Reading a nanobody interface one mutant at a time

The target is a DUF1643 domain-containing protein: MTETSAGPWGEASATFSDDRVYRYVLTRTWDVALPSVNFLMLNPSTADAFQLDPTNRRCVGFAQRWGYGSMVTTNIFAFRSTDPVGLRTAADAVGPENDDAILSAAMNADLVIAAWGTHGELQGRGKAVREMLGGAGIALHALRLTKAGHPGHPLYVAGDTLPTTWT

The starting binder is a nanobody, numbered sequentially along its chain: QVQLVESGGALVQPGGSLRLSCAASGFTYSTNVDTWYRQAPGKEREWVAAILYSGSNTSYEDSVKGRFTISRDDARNTVYLQMNSLKPEDTAVYYCARMEIRGNTVDTYWGQGTQVTVSS

Modelled complex:
């Protein structure tokens, strides 16, 4: 189920499961002539997908600063939850269509930023996603790596940060 | 139980074409990524192309873009690599691989390979 919205940050679209328990893809486009970036984060919040929360505002700022014309947000868990604790209690935090959504978005993007943080260790999910993207030939970048080697969240890095290859 | 079998490798002149096939059997899970890799003598195996199980998303290594095309025939559970404008540097054993993705687990299966030789 795909919904669209227009706003000051461009035209947005979001794809949900029919019961709206999962959000698979969120896209914002402000210049179709420029390349696209995919931010691959932890999980969507339960808030309105079309209002820019601080995380999405930060990501739009990065994308625009780097010269990109659109941003695609995907998540290693598609289950909508306000905090990571909900992921531990969900029957299926990944979502039945999420692997396809992750792979498809990454294959269509010109740059893929991993930014799921330390909670990506849950159920080995971050490792599985990294393996499947690697097998599909997708190079991952990160804004920073945490001390334990996890790709860090966008809110915790300086706004002038450049992405680096995550090997 | 699960099996990938490549075929179609041959000796061909530069500028020629080949179509490789990868027949898959024994797989029960539907979310997968099919890939072609190649390994030239004395070199590491390198990724060449990938296709999602949905069939429409493909990705290519830069040196083969515009010359190679990956495709699927889901009815025959077969993946193809059409190779055009072949060059001597394309000489390698070509392997197909299937990643089965099950949420938090990724399993990769490999075929035995098929030899492609591009030489005058």
């Amino acid at each position: 189920m795909t919904e669209t919205s227009a706003g000051p940050w461009g035209e947005a679209s979001a794809t949900f499961s029919d019961d709206r328990v999962y959000r698979y893809v969120l896209t914002r486009t402000w210049d179709v002539a420029l390349p696209s970036v995919n931010f691959l984060m932890l999980n969507p919040s339960t808030a309105d997908a079309f209002q820019l929360d601080p995380t999405n505002r930060r990501c739009v700022g990065f994308a625009q600063r780097w010269g990109y014309g659109s941003m695609v947000t995907t998540n290693i868990f598609a289950f909508r939850s306000t905090d990571p604790v909900g992921l531990r209690t969900a029957a299926d935090a990944v979502g039945p269509e999420n692997d396809d959504a992750i792979l498809s978005a990454a294959m269509n993007a010109d740059l893929v930023i991993a930014a799921w943080g330390t909670h990506g260790e849950l159920q080995g999910r971050g490792k599985a996603v990294r393996e499947m993207l690697g097998g599909a030939g997708i190079a991952l970048h990160a804004l920073r790596l945490t001390k334990a080697g996890h790709p860090g969240h966008p809110l915790y890095v300086a706004g002038d940060t450049l992405p680096t290859t995550w090997t | 139980q699960v099996q990938l079998v490549e075929s179609g490798g041959a000796l061909v002149q530069p500028g020629g074409s080949l179509r490789l096939s990868c027949a898959a059997s024994g797989f029960t899970y539907s979310t997968n990524v099919d890939t072609w890799y190649r390994q030239a003598p004395g070199k590491e195996r390198e990724w060449v192309a990938a296709i999602l199980y949905s069939g429409s998303n493909t990705s290519y290594e830069d040196s083969v873009k515009g010359r190679f095309t990956i495709s699927r025939d889901d009815a025959r559970n077969t993946v193809y690599l059409q190779m055009n404008s072949l060059k001597p540097e394309d000489t390698a054993v070509y392997y197909c691989a299937r990643m089965e993705i099950r949420g938090n687990t990724v399993d990769t299966y490999w075929g035995q390979g098929t030899q492609v030789t591009v030489s005058s």

All structures and outcomes here are a model's predictions, plausible but unconfirmed by measurement.

What happens if we make three edits in the binder's CDR3 loop, M99L+I101Y+V106I?

Prediction: The mutant ranks worse than the start, which remains the incumbent, our best design so far. Originally, Met99 and Ile101 both touch target Met132, and Val106 lies against target Ala128 and Glu131. The mutant cannot be placed reliably, so its contacts offer no explanation.

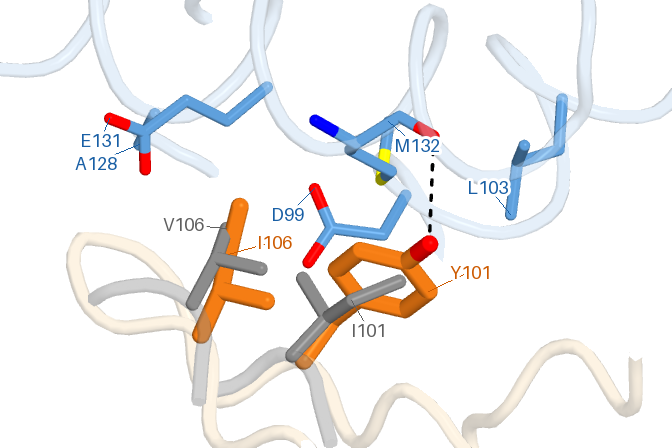
I101Y and V106I near target Asp99, Ala128 and Met132, with old side chains gray, new ones orange and target residues blue. These views use one predicted model apiece and draw its polar contacts as dashes; the text counts only contacts that most of the models share.

How about one edit in each CDR, T31K+A50N+G103W?

Prediction: The effect is negative. In the incumbent, Thr31 grazes target Asp99, Ala50 rests on target Ala136, and the Gly103 backbone hydrogen-bonds to target Arg125. All three replacements are larger, but without a trustworthy pose we cannot say which, if any, causes crowding.

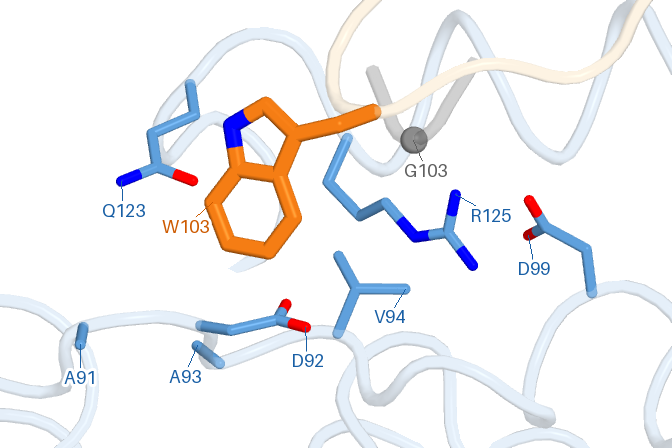
G103W, overlaid on the incumbent's pose, near target Asp92, Val94 and Arg125.

Does one extra methylene group matter, as in N104Q?

Prediction: It does, and the mutant ranks worse. Binder Asn104 hydrogen-bonds to target Gln123 and touches target Arg125. Glutamine keeps the amide yet yields no dependable pose, which suggests that reach matters here.

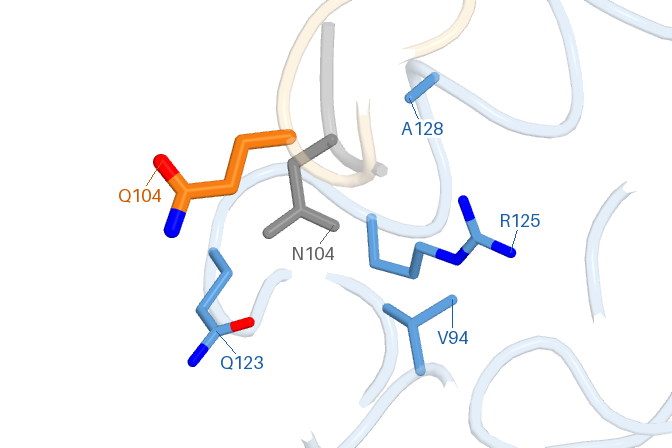
N104Q beside target Gln123 and Arg125.

What do you expect from A50Y+L52K+I101M?

Prediction: This ranks below the incumbent. In CDR2, Ala50 and Leu52 cover a largely nonpolar target patch that includes Leu103, Met107 and Ala136. A bulky ring or a charge may suit it poorly, though the new pose is uncertain and Ile101 changes too.

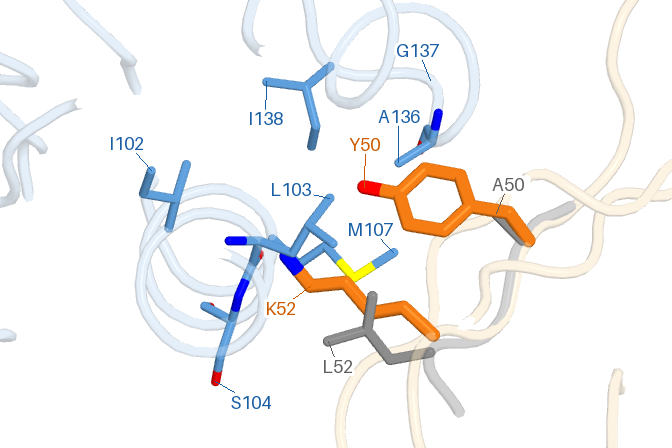
L52K and A50Y, overlaid on the incumbent's pose, near target Leu103, Met107 and Ala136.

What if N57S shortens a polar side chain in CDR2?

Prediction: The ranking is about the same, and the incumbent stays. Like asparagine, serine hydrogen-bonds to Ser104 and Asn108 on a target helix and touches Met107 there, so either seems able to do the job.

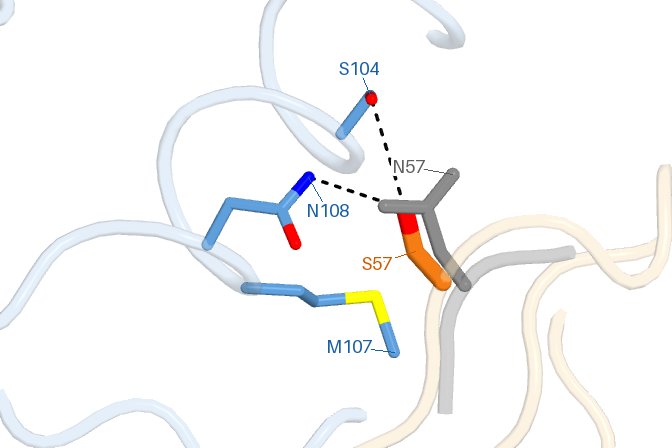
N57S with target Ser104, Met107 and Asn108.

And if G103Y puts a ring where there is no side chain?

Prediction: The effect is roughly neutral, so Gly103 stays. Tyrosine preserves the backbone bond to target Arg125, adds a hydrogen bond to target Asp92 and lies along target Val94, Gly95 and Pro96. Extra contacts need not make a better design.

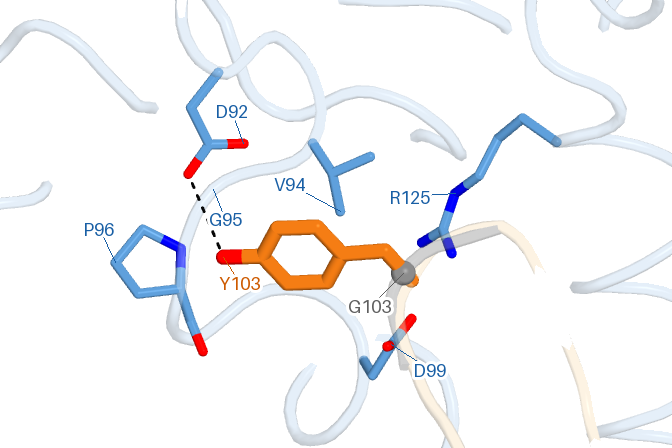
G103Y with target Asp92, Val94, Pro96 and Arg125.

How does tyrosine fare near the start of CDR3, as M99Y?

Prediction: It ranks far better, and this mutant becomes the incumbent. Met99 touches target Met132 and Gly135, whereas Tyr99 touches only Gly135. Glycine leaves the helix backbone exposed, and a flat ring may fit well there, but the contacts alone do not explain so large a gain.

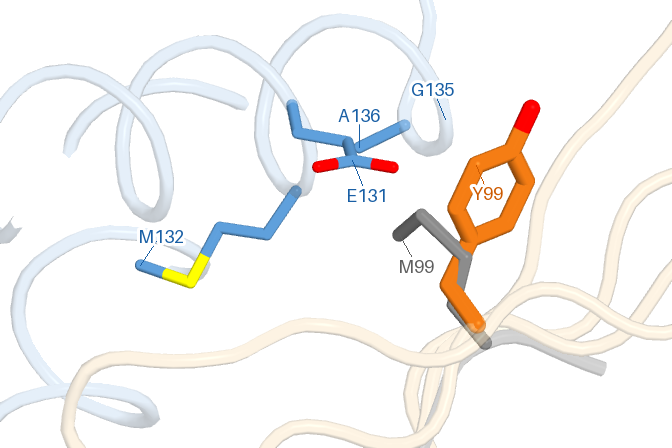
M99Y near target Met132 and Gly135.

Does removing a methyl group with T35S change anything?

Prediction: The ranking hardly moves, and Thr35 is retained. Both side chains hydrogen-bond to the backbone of target Gly135, so the methyl appears dispensable.

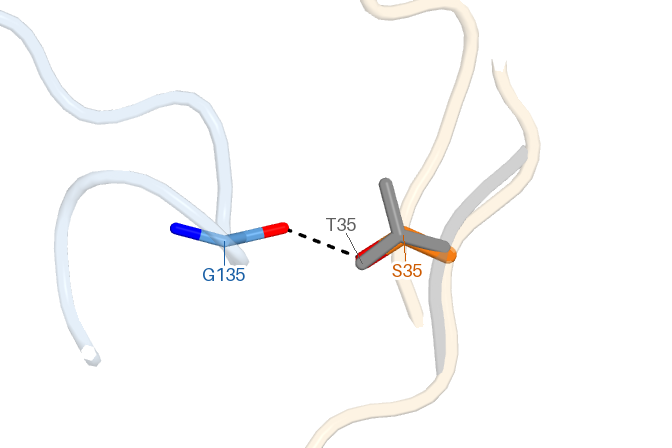
T35S beside target Gly135.

What about the same edit within Y29S+T35S+N104K?

Prediction: The effect is strongly negative. Binder position 29 has no lasting target contact either way, and Ser35 keeps its bond. Lys104 still touches target Gln123 but loses the hydrogen bond to it and the contact with target Arg125. Binder Asn57 also loses its bond to target Asn108. N104K is the natural suspect, though it is not isolated here.

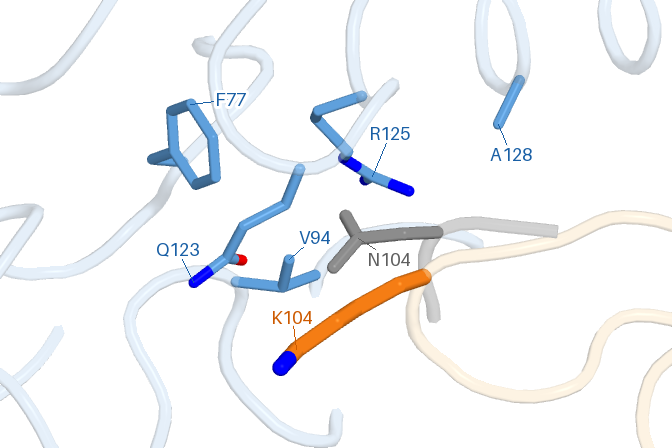
N104K near target Phe77, Gln123 and Arg125.

How does a nonpolar residue of similar size do there, with N104L?

Prediction: The mutant ranks far worse. Leucine still lies against target Gln123 and Arg125, but its side chain cannot hydrogen-bond. Elsewhere, binder Asn57 loses its bond to target Asn108, and binder Val106 parts from target Glu131. Taken with glutamine and lysine, this suggests a site that needs both polarity and asparagine's length.

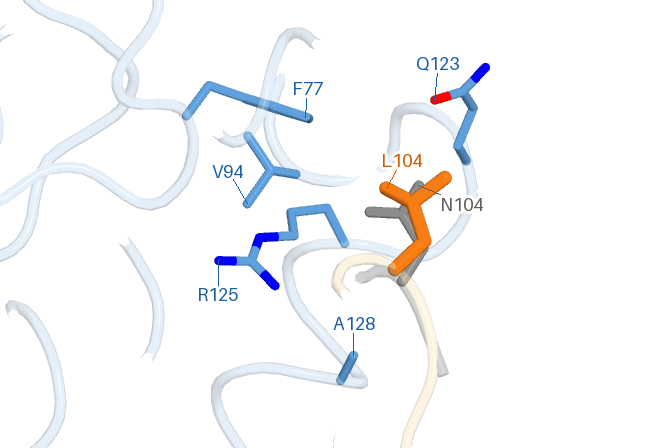
N104L near target Val94, Gln123 and Arg125.

Where would you place Y53S+N57S+E100Q?

Prediction: It ranks better, and all three edits enter the incumbent. Ser53 gives up tyrosine's hydrogen bond and packing with target Asp100. Ser57 holds on to target Met107 and Asn108, though not Ser104 in this pose, and binder Leu52 leaves target Met107. Binder position 100 sheds a negative charge with no stable contact before or after. That might ease repulsion from the target's aspartates, but the contacts do not account for the gain, and no single edit earns the credit.

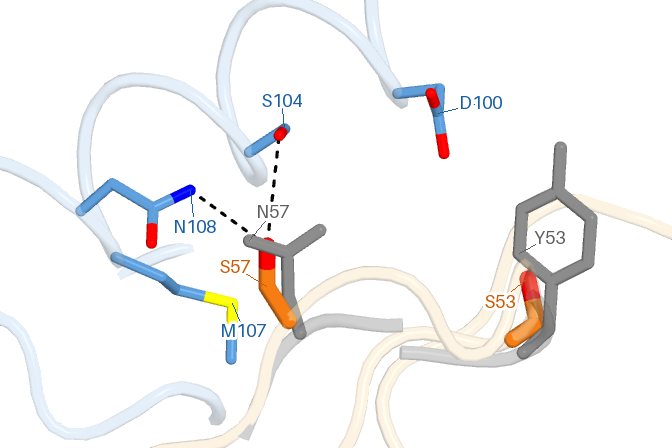
N57S and Y53S with target Asp100, Ser104, Met107 and Asn108.

What follows when I101S trades a hydrophobic side chain for a small polar one?

Prediction: The effect is positive, and Ser101 is carried forward. Isoleucine presses against target Asp99 and Met132. Serine keeps the Met132 contact and hydrogen-bonds to Asp99, whose carboxylate probably prefers a hydroxyl neighbor to a hydrocarbon. Binder Val106 now also reaches target Met132, while binder Asn104 loses contact with target Arg125.

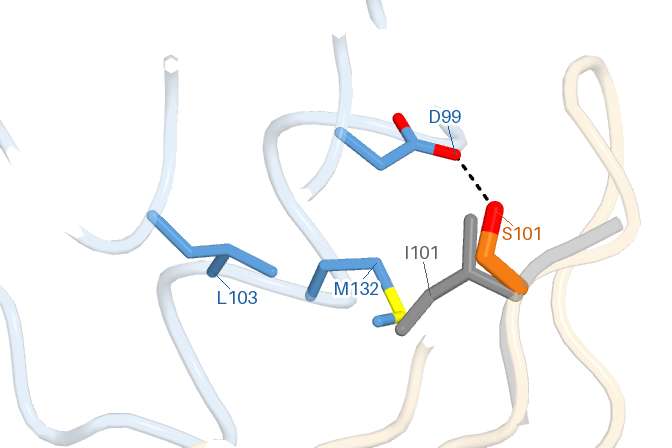
I101S with target Asp99, Leu103 and Met132.

Turning to CDR1, what does T31N do?

Prediction: This mutant ranks worse. Thr31 rests against target Asp99, whereas asparagine finds no steady partner. Binder Asn32 gains a hydrogen bond to target Asp100, but binder Ser54, Ser57 and Ser59 lose theirs to target Asp100, Asn108 and Ala136, respectively. The cost may therefore lie partly away from the edit.

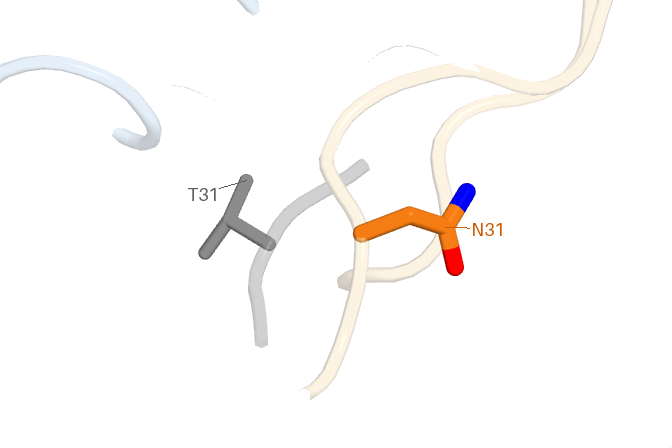
T31N, with the incumbent overlaid on the mutant's pose and no target residue near enough to draw.

How does T31I+S57N+Y99R compare?

Prediction: It ranks far below the incumbent. Arg99 still touches target Gly135 and forms a salt bridge with target Glu131. However, Ile31 loses target Asp99, and Asn57 makes neither of serine's bonds to target Ser104 and Asn108. Removing Tyr99 plausibly contributes, given its earlier effect, but the three edits cannot be separated.

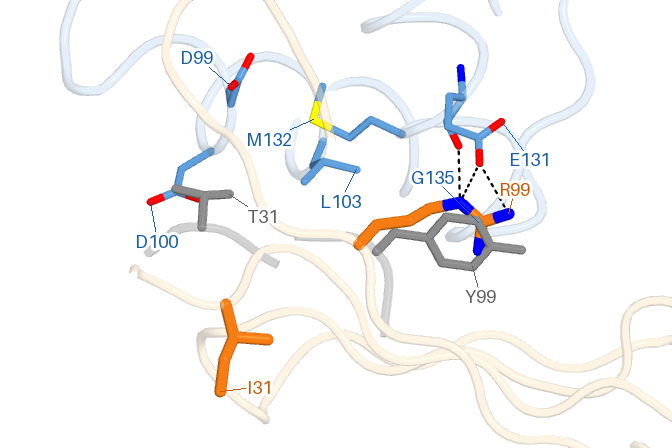
Y99R and T31I with target Asp99, Glu131 and Gly135.

What if S101T adds a methyl beside the hydroxyl?

Prediction: The effect is negative, so Ser101 stays. Threonine keeps the hydrogen bond to target Asp99 and the contact with target Met132, while also pressing against Asp99, as isoleucine does. A branched side chain may be less comfortable beside that carboxylate.

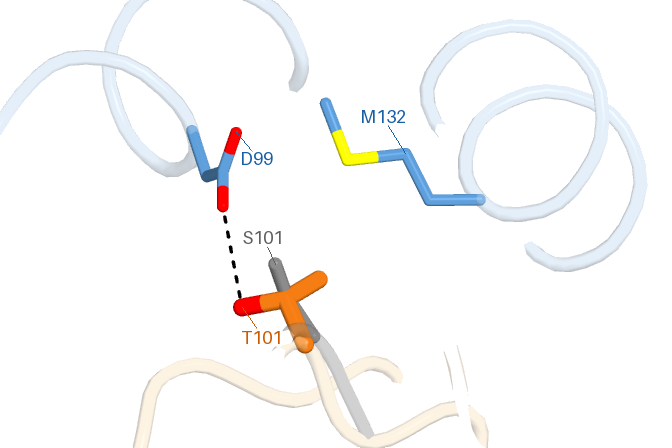
S101T with target Asp99 and Met132.

What comes of a positive charge near the target's aspartates, with T31R?

Prediction: The mutant ranks worse. Arginine forms a salt bridge with target Asp100 and a hydrogen bond to the backbone of target Pro96. As with T31N, however, this position loses target Asp99, and binder Ser57 loses its bond to target Asn108. The new charge pair apparently does not compensate.

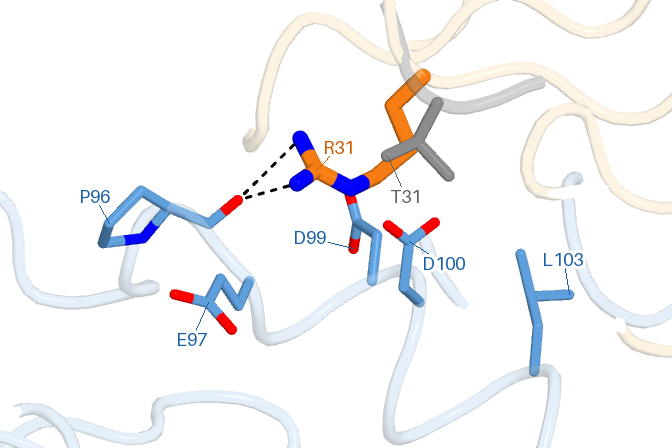
T31R near target Pro96, Asp99 and Asp100.

The best design overall carries Y53S+N57S+M99Y+E100Q+I101S, has a confidently modelled interface and ranks far better than the start: QVQLVESGGALVQPGGSLRLSCAASGFTYSTNVDTWYRQAPGKEREWVAAILSSGSSTSYEDSVKGRFTISRDDARNTVYLQMNSLKPEDTAVYYCARYQSRGNTVDTYWGQGTQVTVSS

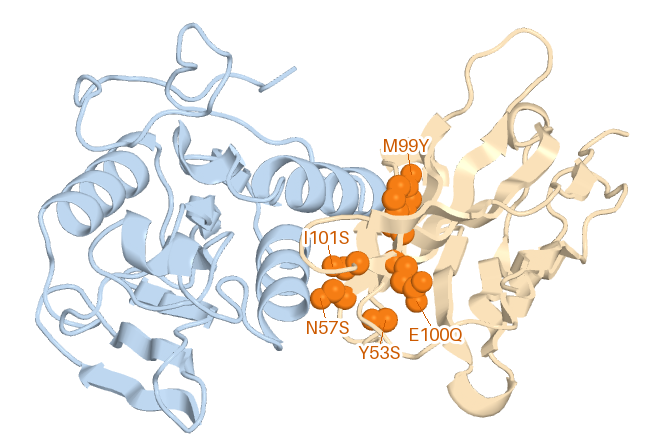
The whole final complex, with the target pale blue, the binder pale orange and side chains that differ from the start as orange spheres.

So what does this target want from a binder? The predictions favor close cover of the helix end at target Gly135 and Ala136. Binder Tyr99 lies on the glycine, Thr35 (or serine) and framework Trp47 bond to its backbone, and Ser59 bonds to the alanine's backbone. Nonpolar Val33, Ala50, Leu52 and Val106 between them cover target Leu103, Ala128, Met132 and Ala136.

Around these, the predictions favor short polar side chains: Ser101 and Thr31 at target Asp99, and Asn104 at target Gln123. Binder Ser54 bonds to target Asp100, and either serine or asparagine at binder position 57 can serve target Ser104 and Asn108. Binder position 103 holds target Arg125 through its backbone and accepts glycine or tyrosine.

The predictions argue against replacing binder Asn104 or Thr31, against branching at position 101 and, less certainly, against bulk or charge at positions 50 and 52. They also discourage giving up established contacts for a salt bridge, since both mutants that gain one rank worse.